Mutating a minibinder against an Endozoicomonas HPt domain

Our target is an HPt domain-containing protein from Endozoicomonas.

Target sequence: MLDLTNLQQITDGNRAMLNSLLSEFVRTTDSDLKDLANAVSSQQKDLITRLSHRIKGAASIVGASELAELTGELETKGKQAHPDDSSELLNKIIDCYNDVSKEIDLYK

Starting binder: MDIYEAIDEFARRNDLSPDLVEIFRRVFENFYRNADRRQRREYESVLRDFAEEEPVIIRLLREEAEGGNPEFARLVLETLFIRHLQRRR

Predicted starting complex, target first:
């Protein structure tokens, strides 16, 4: 579920500004998720950590709290010395983002 | 007060990371480029009051700038300053 409280405060209810922020979120997160999937496939732990942090921060600002939680979990895994299989968590992140992206499309 | 000195003081008071300070500088450079003296004083006034008026967003921007998405943080900050300038008019 997308909670737009932060963005509505940031934009003071201005619909065009809100849509601009949501569009930028989708554009950058589409790119970051593609890069994150590649990083998971290549087991690049530092890149997994950095990309997960990027998505988590943006998700927190737009009010996508479940996406922020899942990417936070993957960020934590990327910091661990023990290799874990990150594919299942990545799939959850992708599914969650797809739901968020659909919600944004309906809202715009 | 010089706008860069004001940003540095603001950053020190609010414990902003160097990455976030750079975002603030870039945003203010965009506003400052064509600003007259009155507009520059207005921008400095907005900056001084900003932490009190937007504490939640400042906290979120701090996290985002430290290894996060600096381009999104920049857009959010630009939007906030435009909003504050519009409210002062």

Every structure and outcome here is a computer prediction, not a measurement.

We begin with E5R+R83K. The binder's Glu5, in helix 1, has no steady contact with the target, while Arg83, in helix 4, rests against target Thr11 and Asp12. Predicted affinity increases, so this becomes the current lead. Arg5 still makes no lasting contact, but Lys83 stays on Asp12 and hydrogen bonds to the backbone of target Gln9. The shorter positive side chain may fit better here, though the two mutations are not tested apart.

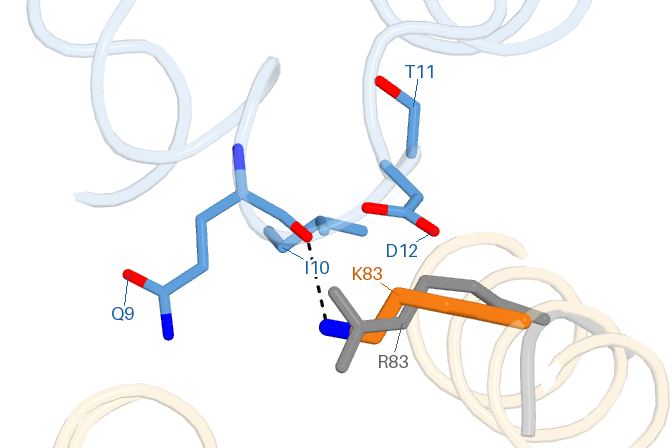
R83K beside target Gln9, Thr11 and Asp12, with the old side chain gray, the new one orange and target residues blue. The close-ups each come from a single predicted structure, whose polar contacts are dashed; the description keeps to bonds found in a majority of the models.

Round two is N69E+I82Y. The binder's loop residue Asn69 hydrogen bonds to target Thr28 and leans on Arg54, and Ile82, in helix 4, touches target Met17. Predicted affinity hardly moves, and we keep the current lead. Glu69 only grazes Arg54, and Tyr82 finds no steady partner. Binder Ile57 picks up target Asn6, but the contacts leave it unclear why the losses cost so little.

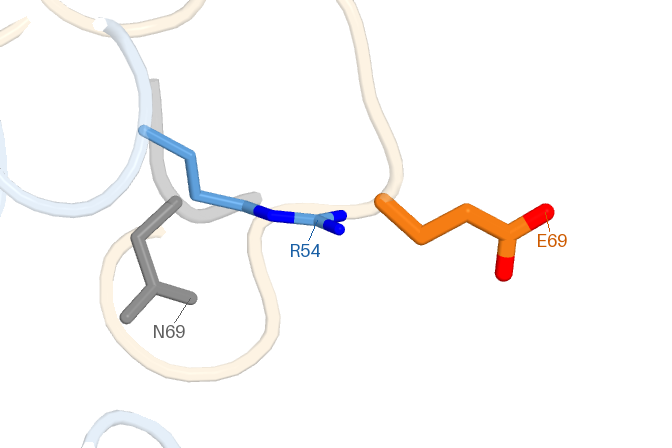
N69E near target Arg54, with the old binder laid onto the new pose.

Next comes T79G alone. The binder's Thr79, in helix 4, sits against target Ile10, Thr11 and Met17. Predicted affinity falls sharply, and the model cannot place the binder with confidence. Glycine offers no side chain to this largely hydrophobic patch and tends to loosen helices, either of which could explain the loss.

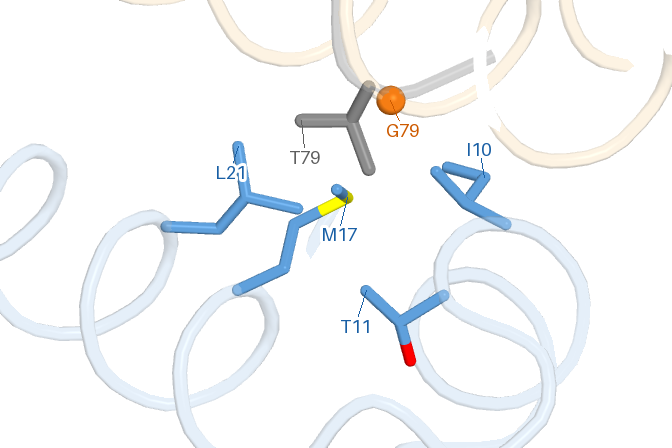
T79G with target Ile10, Thr11, Met17 and Leu21.

In round four, K83L replaces the binder lysine that reaches the target's Gln9 backbone and Asp12. This is predicted to diminish binding severely, and no reliable pose emerges. Leucine's side chain can neither donate a hydrogen bond nor complement the aspartate's charge, so this spot probably wants a positive, polar group.

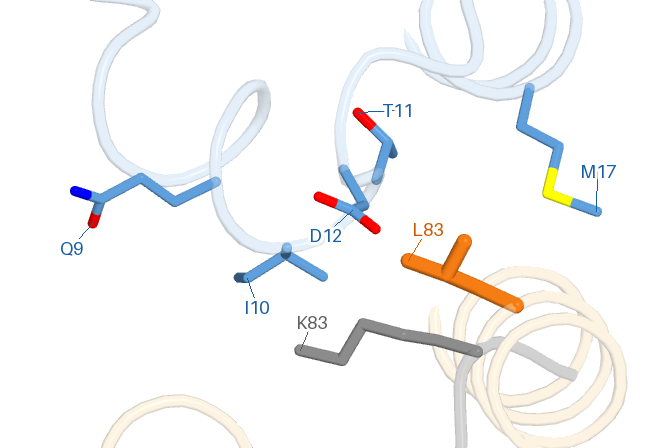
K83L with target Gln9, Thr11 and Asp12.

Now consider E71R+F72Y, both in helix 4. Binder Glu71 brushes target Glu24 and Arg27, while Phe72 nestles among target Leu21, Glu24, Phe25, Ala58, Ile61 and Val62. The pair is expected to hurt, and we drop it. Tyr72 keeps the same neighbors but brings a hydroxyl into a mostly greasy pocket, and Arg71 puts a positive charge near that of Arg27. Either could be responsible.

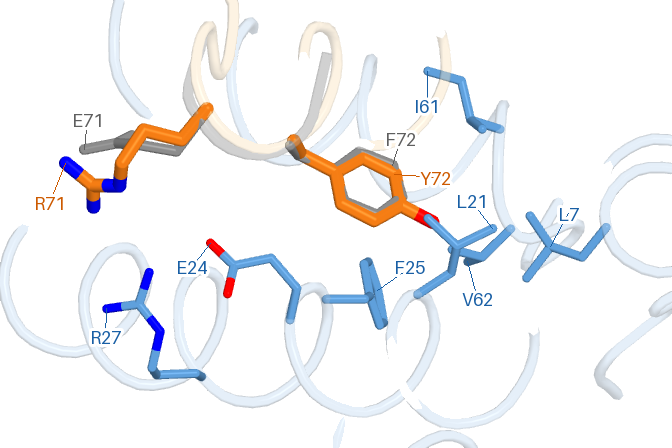
E71R+F72Y among target Leu21, Glu24, Phe25, Arg27, Ile61 and Val62.

Round six tries R26E in helix 2, where the binder's Arg26 has no lasting contact with the target. Predicted affinity rises, and the mutation joins the current lead. Glu26 also stays clear of the target. Elsewhere, binder Ile57 gains target Asn6, and binder Glu64 loses its hydrogen bond to the target's Ala58 backbone. These shifts do not readily explain the gain, which may be indirect.

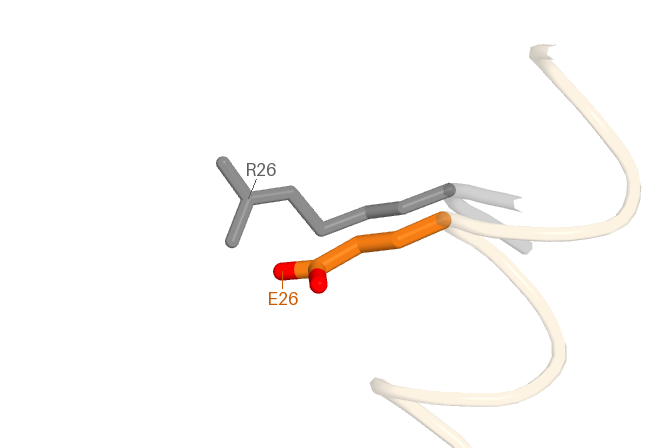
R26E, with no target residue close enough to be drawn.

We turn to E66D+T79G. The binder's loop residue Glu66 makes a backbone hydrogen bond to target His53, and Thr79 covers target Ile10, Thr11 and Met17. Predicted affinity decreases steeply, leaving no trustworthy pose. T79G did as much alone, so we learn little about the aspartate.

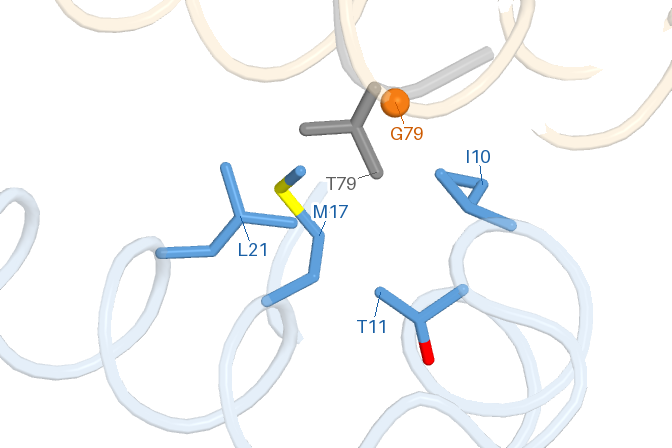
T79G with target Ile10, Thr11, Met17 and Leu21.

Round eight is F72W+I82Y. Binder Phe72 occupies the pocket lined by target Leu21, Phe25, Ile61 and Val62, and Ile82 now just skims target Met17. The combination is expected to hurt badly. Trp72 touches the same residues, Tyr82 has no steady contact, and binder Asn69 loses its hydrogen bond to target Thr28. Since I82Y was part of a neutral pair earlier, suspicion falls on the tryptophan, whose larger ring may crowd the pocket.

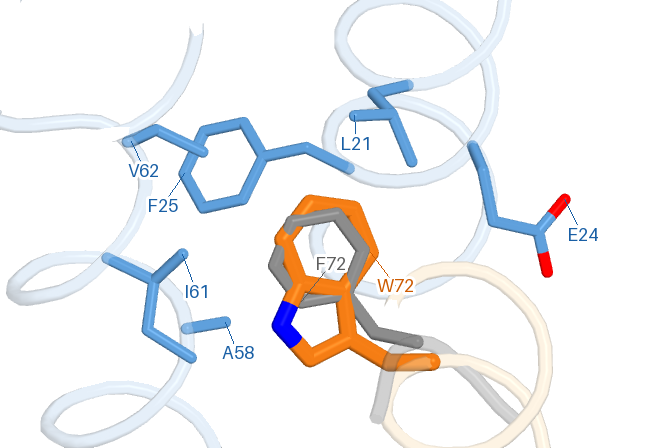
F72W with target Leu21, Glu24, Phe25, Ala58, Ile61 and Val62.

Then we have E64V+E66D+T79G. The binder's Glu64, in helix 3, lies over target Gly57, Glu66 bonds through its backbone to target His53, and Thr79 meets target Ile10, Thr11 and Met17. Predicted affinity falls a long way, with no dependable placement of the binder. Glycine at 79 could account for all of that, so the valine cannot be judged.

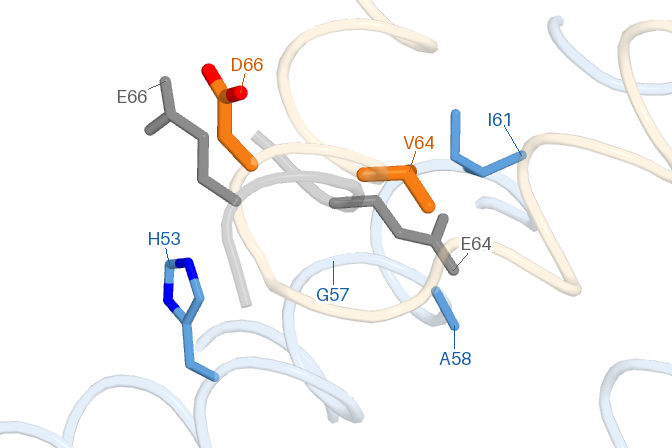
E64V+E66D near target His53, Gly57, Ala58 and Ile61.

Round ten applies T79G by itself to the current lead, which now carries Glu26. Binder Thr79 still rests on target Ile10, Thr11 and Met17. The mutation is predicted to diminish binding drastically, and the pose is again uncertain. Whatever Glu26 contributes, it apparently cannot replace the threonine's packing.

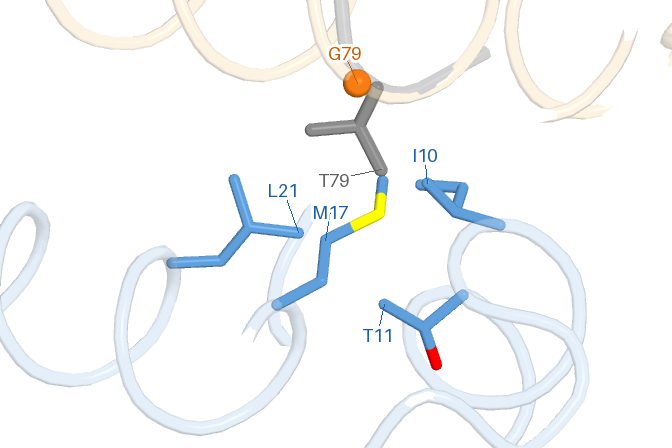
T79G shown against target Ile10, Thr11, Met17 and Leu21.

With F72W+V76I, we change the binder's pocket phenylalanine, between target Leu21, Phe25 and Ile61, along with Val76, which touches target Ile10 from a helical turn away. Predicted affinity decreases greatly. Trp72 retains the pocket contacts and Ile76 reaches both Ile10 and Ile61, yet binder Asn69 again loses its bond to target Thr28. Both tryptophan designs share that loss, which suggests that extra bulk disturbs the neighboring loop, although neither isolates F72W.

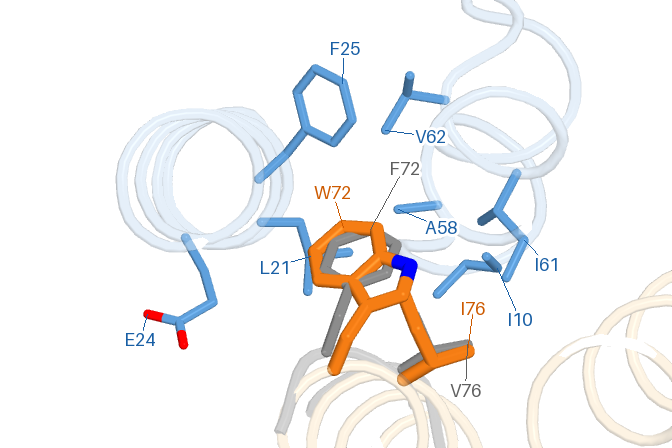
F72W+V76I with target Ile10, Leu21, Phe25, Ile61 and Val62.

Round twelve brings E64A+P70A. Binder Glu64 lies against target Gly57, and Pro70, at the start of helix 4, lightly touches target Arg54. These mutations are predicted to boost binding, and both enter the current lead. The alanines keep much the same contacts, so the reason is not obvious. A small, uncharged side chain may sit more comfortably over Gly57, or removing proline may let the helix settle.

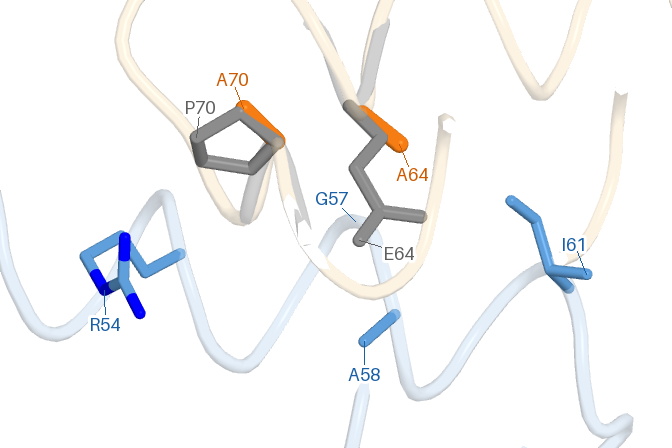
E64A+P70A near target Arg54, Gly57, Ala58 and Ile61.

Next is V56N, in helix 3, where the binder's Val56 only brushes target Asn6. Predicted affinity falls, and the valine stays. Asn56 does hydrogen bond to Asn6, but farther along, binder Glu66 loses its bond to target His53, Glu71 its salt bridge to target Arg54, and Asn69 trades target Thr28 for the Arg54 backbone. Perhaps the short asparagine reaches its partner only by shifting the binder.

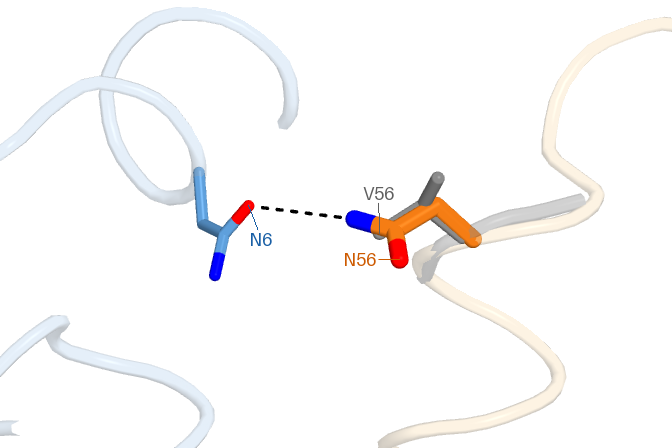
V56N beside target Asn6.

Round fourteen tests L75N+I82Y. In helix 4 of the binder, Leu75 lies across target Leu21 and Glu24, and Ile82 touches target Met17. The pair is expected to hurt considerably. Asn75 hydrogen bonds to Glu24 but gives up Leu21, Tyr82 stays on Met17, and binder Glu71 switches its salt bridge from target Arg54 to Arg27. The likeliest cost is the loss of hydrophobic cover over Leu21, though the tyrosine may contribute.

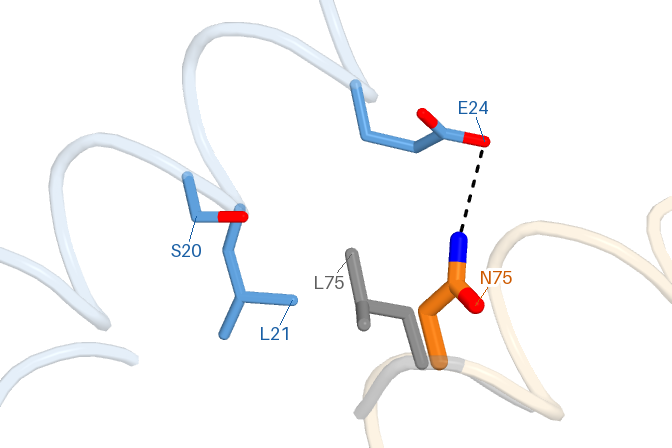
L75N with target Ser20, Leu21 and Glu24.

Now take E42L+V56R+V76A. Binder Glu42, in helix 3, has no steady target contact, Val56 grazes target Asn6, and Val76 rests on target Ile10. Predicted affinity increases, and all three pass into the current lead. Leu42 remains out of contact, and Ala76 only skims target Ile10 and Leu21. Arg56 hydrogen bonds to target Asn6 and Gln9, while binder Ile57 gains Gln9 and Leu60 leaves target Ile61. Arginine's length may let it reach these amides without the disruption seen with asparagine, but we cannot divide the credit.

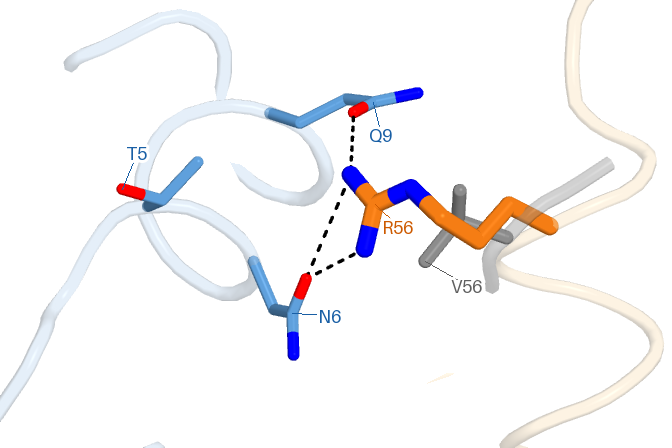
V56R with target Thr5, Asn6 and Gln9.

Round seventeen of a series is no different in kind from round one, so each pairing is still judged against the current lead, here N30D+T79G in round sixteen. Binder Asn30, in helix 2, makes no steady target contact, while Thr79 now meets target Leu21 as well as Ile10, Thr11 and Met17. Predicted affinity decreases, though less steeply than in earlier Gly79 designs. This time a pose holds, with Asp30 out of contact and Gly79 just grazing Ile10 and Met17. Binder Leu75 spreads onto target Met17 and Ser20, perhaps compensating in part, but bonds to target His53, Thr28 and Arg54 are lost. We keep the threonine and the asparagine.

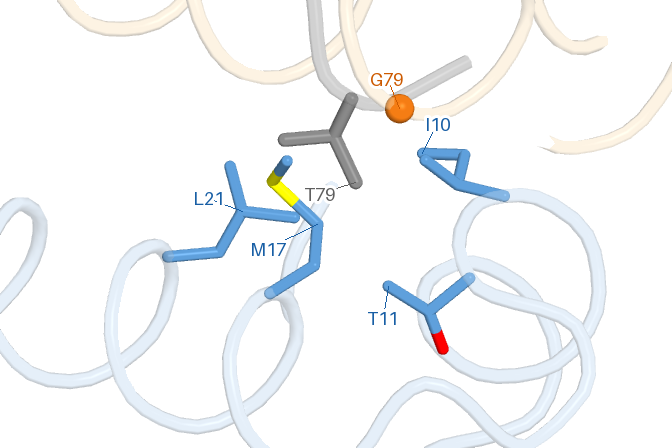
N30D+T79G at binder position 79, with target Ile10, Thr11, Met17 and Leu21.

Then comes A64V+I82E. Binder Ala64 sits on target Gly57, and Ile82 on target Met17. Predicted affinity is essentially unchanged, so the current lead stands. Val64 adds target Ile61, which binder Leu60 and Leu61 also reach, while Glu82 scarcely meets Met17. The bond to target His53 passes from binder Glu66 to Glu63, and the salt bridge from binder Glu71 to target Arg54 disappears. Gains and losses may simply cancel.

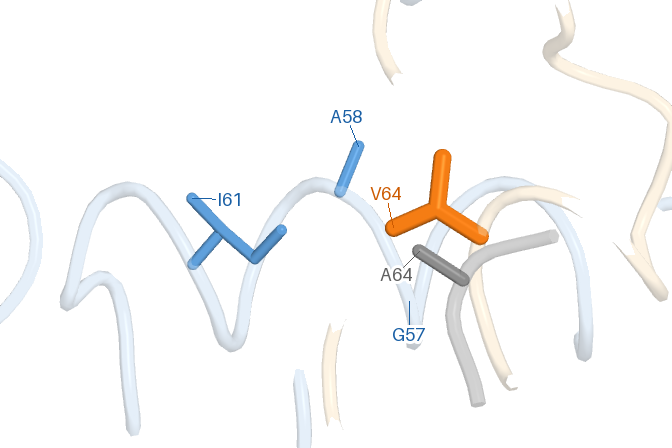
A64V with target Gly57, Ala58 and Ile61.

Our best design is therefore the one from round fifteen, carrying E5R+R26E+E42L+V56R+E64A+P70A+V76A+R83K. Its predicted binding is far stronger than that of the starting binder, and its interface is modelled with confidence.

Final binder: MDIYRAIDEFARRNDLSPDLVEIFREVFENFYRNADRRQRRLYESVLRDFAEEEPRIIRLLREAAEGGNAEFARLALETLFIKHLQRRR

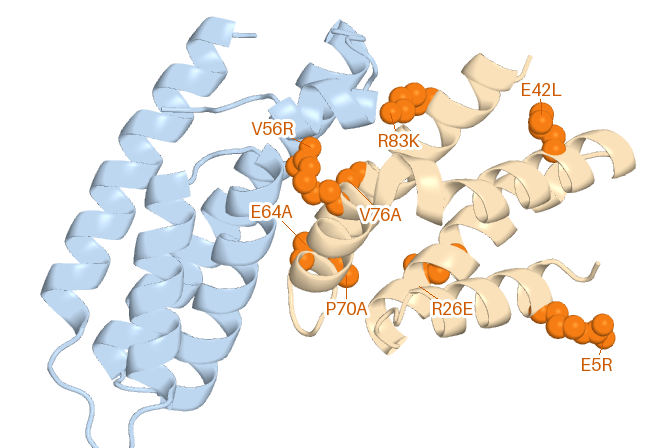
The final complex, with the target pale blue, the binder pale orange and side chains that differ from the start as orange spheres.

So what does this target want? The predictions favor a snug, largely hydrophobic face on the binder's helix 4: Phe72 in the pocket of target Leu21, Phe25, Ala58, Ile61 and Val62, Leu75 over target Leu21, and Thr79 against target Ile10, Thr11 and Met17. Around that core, they favor lysine at binder position 83, by the target's Gln9 backbone and Asp12, with binder Arg87 also pairing with Asp12. The best design also has a long hydrogen bond donor at 56 for target Asn6 and Gln9, a small nonpolar residue at 64 over target Gly57, and binder residues 66 to 71 holding target His53, Arg54 and Thr28.

The clearest things to avoid in the binder, as modelled, are glycine at 79, leucine at 83 and asparagine at 56. Larger rings at 72, asparagine at 75 and a positive charge at 71 also look unfavorable, though each comes paired with another mutation. Position 82 seems more forgiving. Throughout, the predictions favor a new contact mainly when the core packing and the surrounding bonds survive it.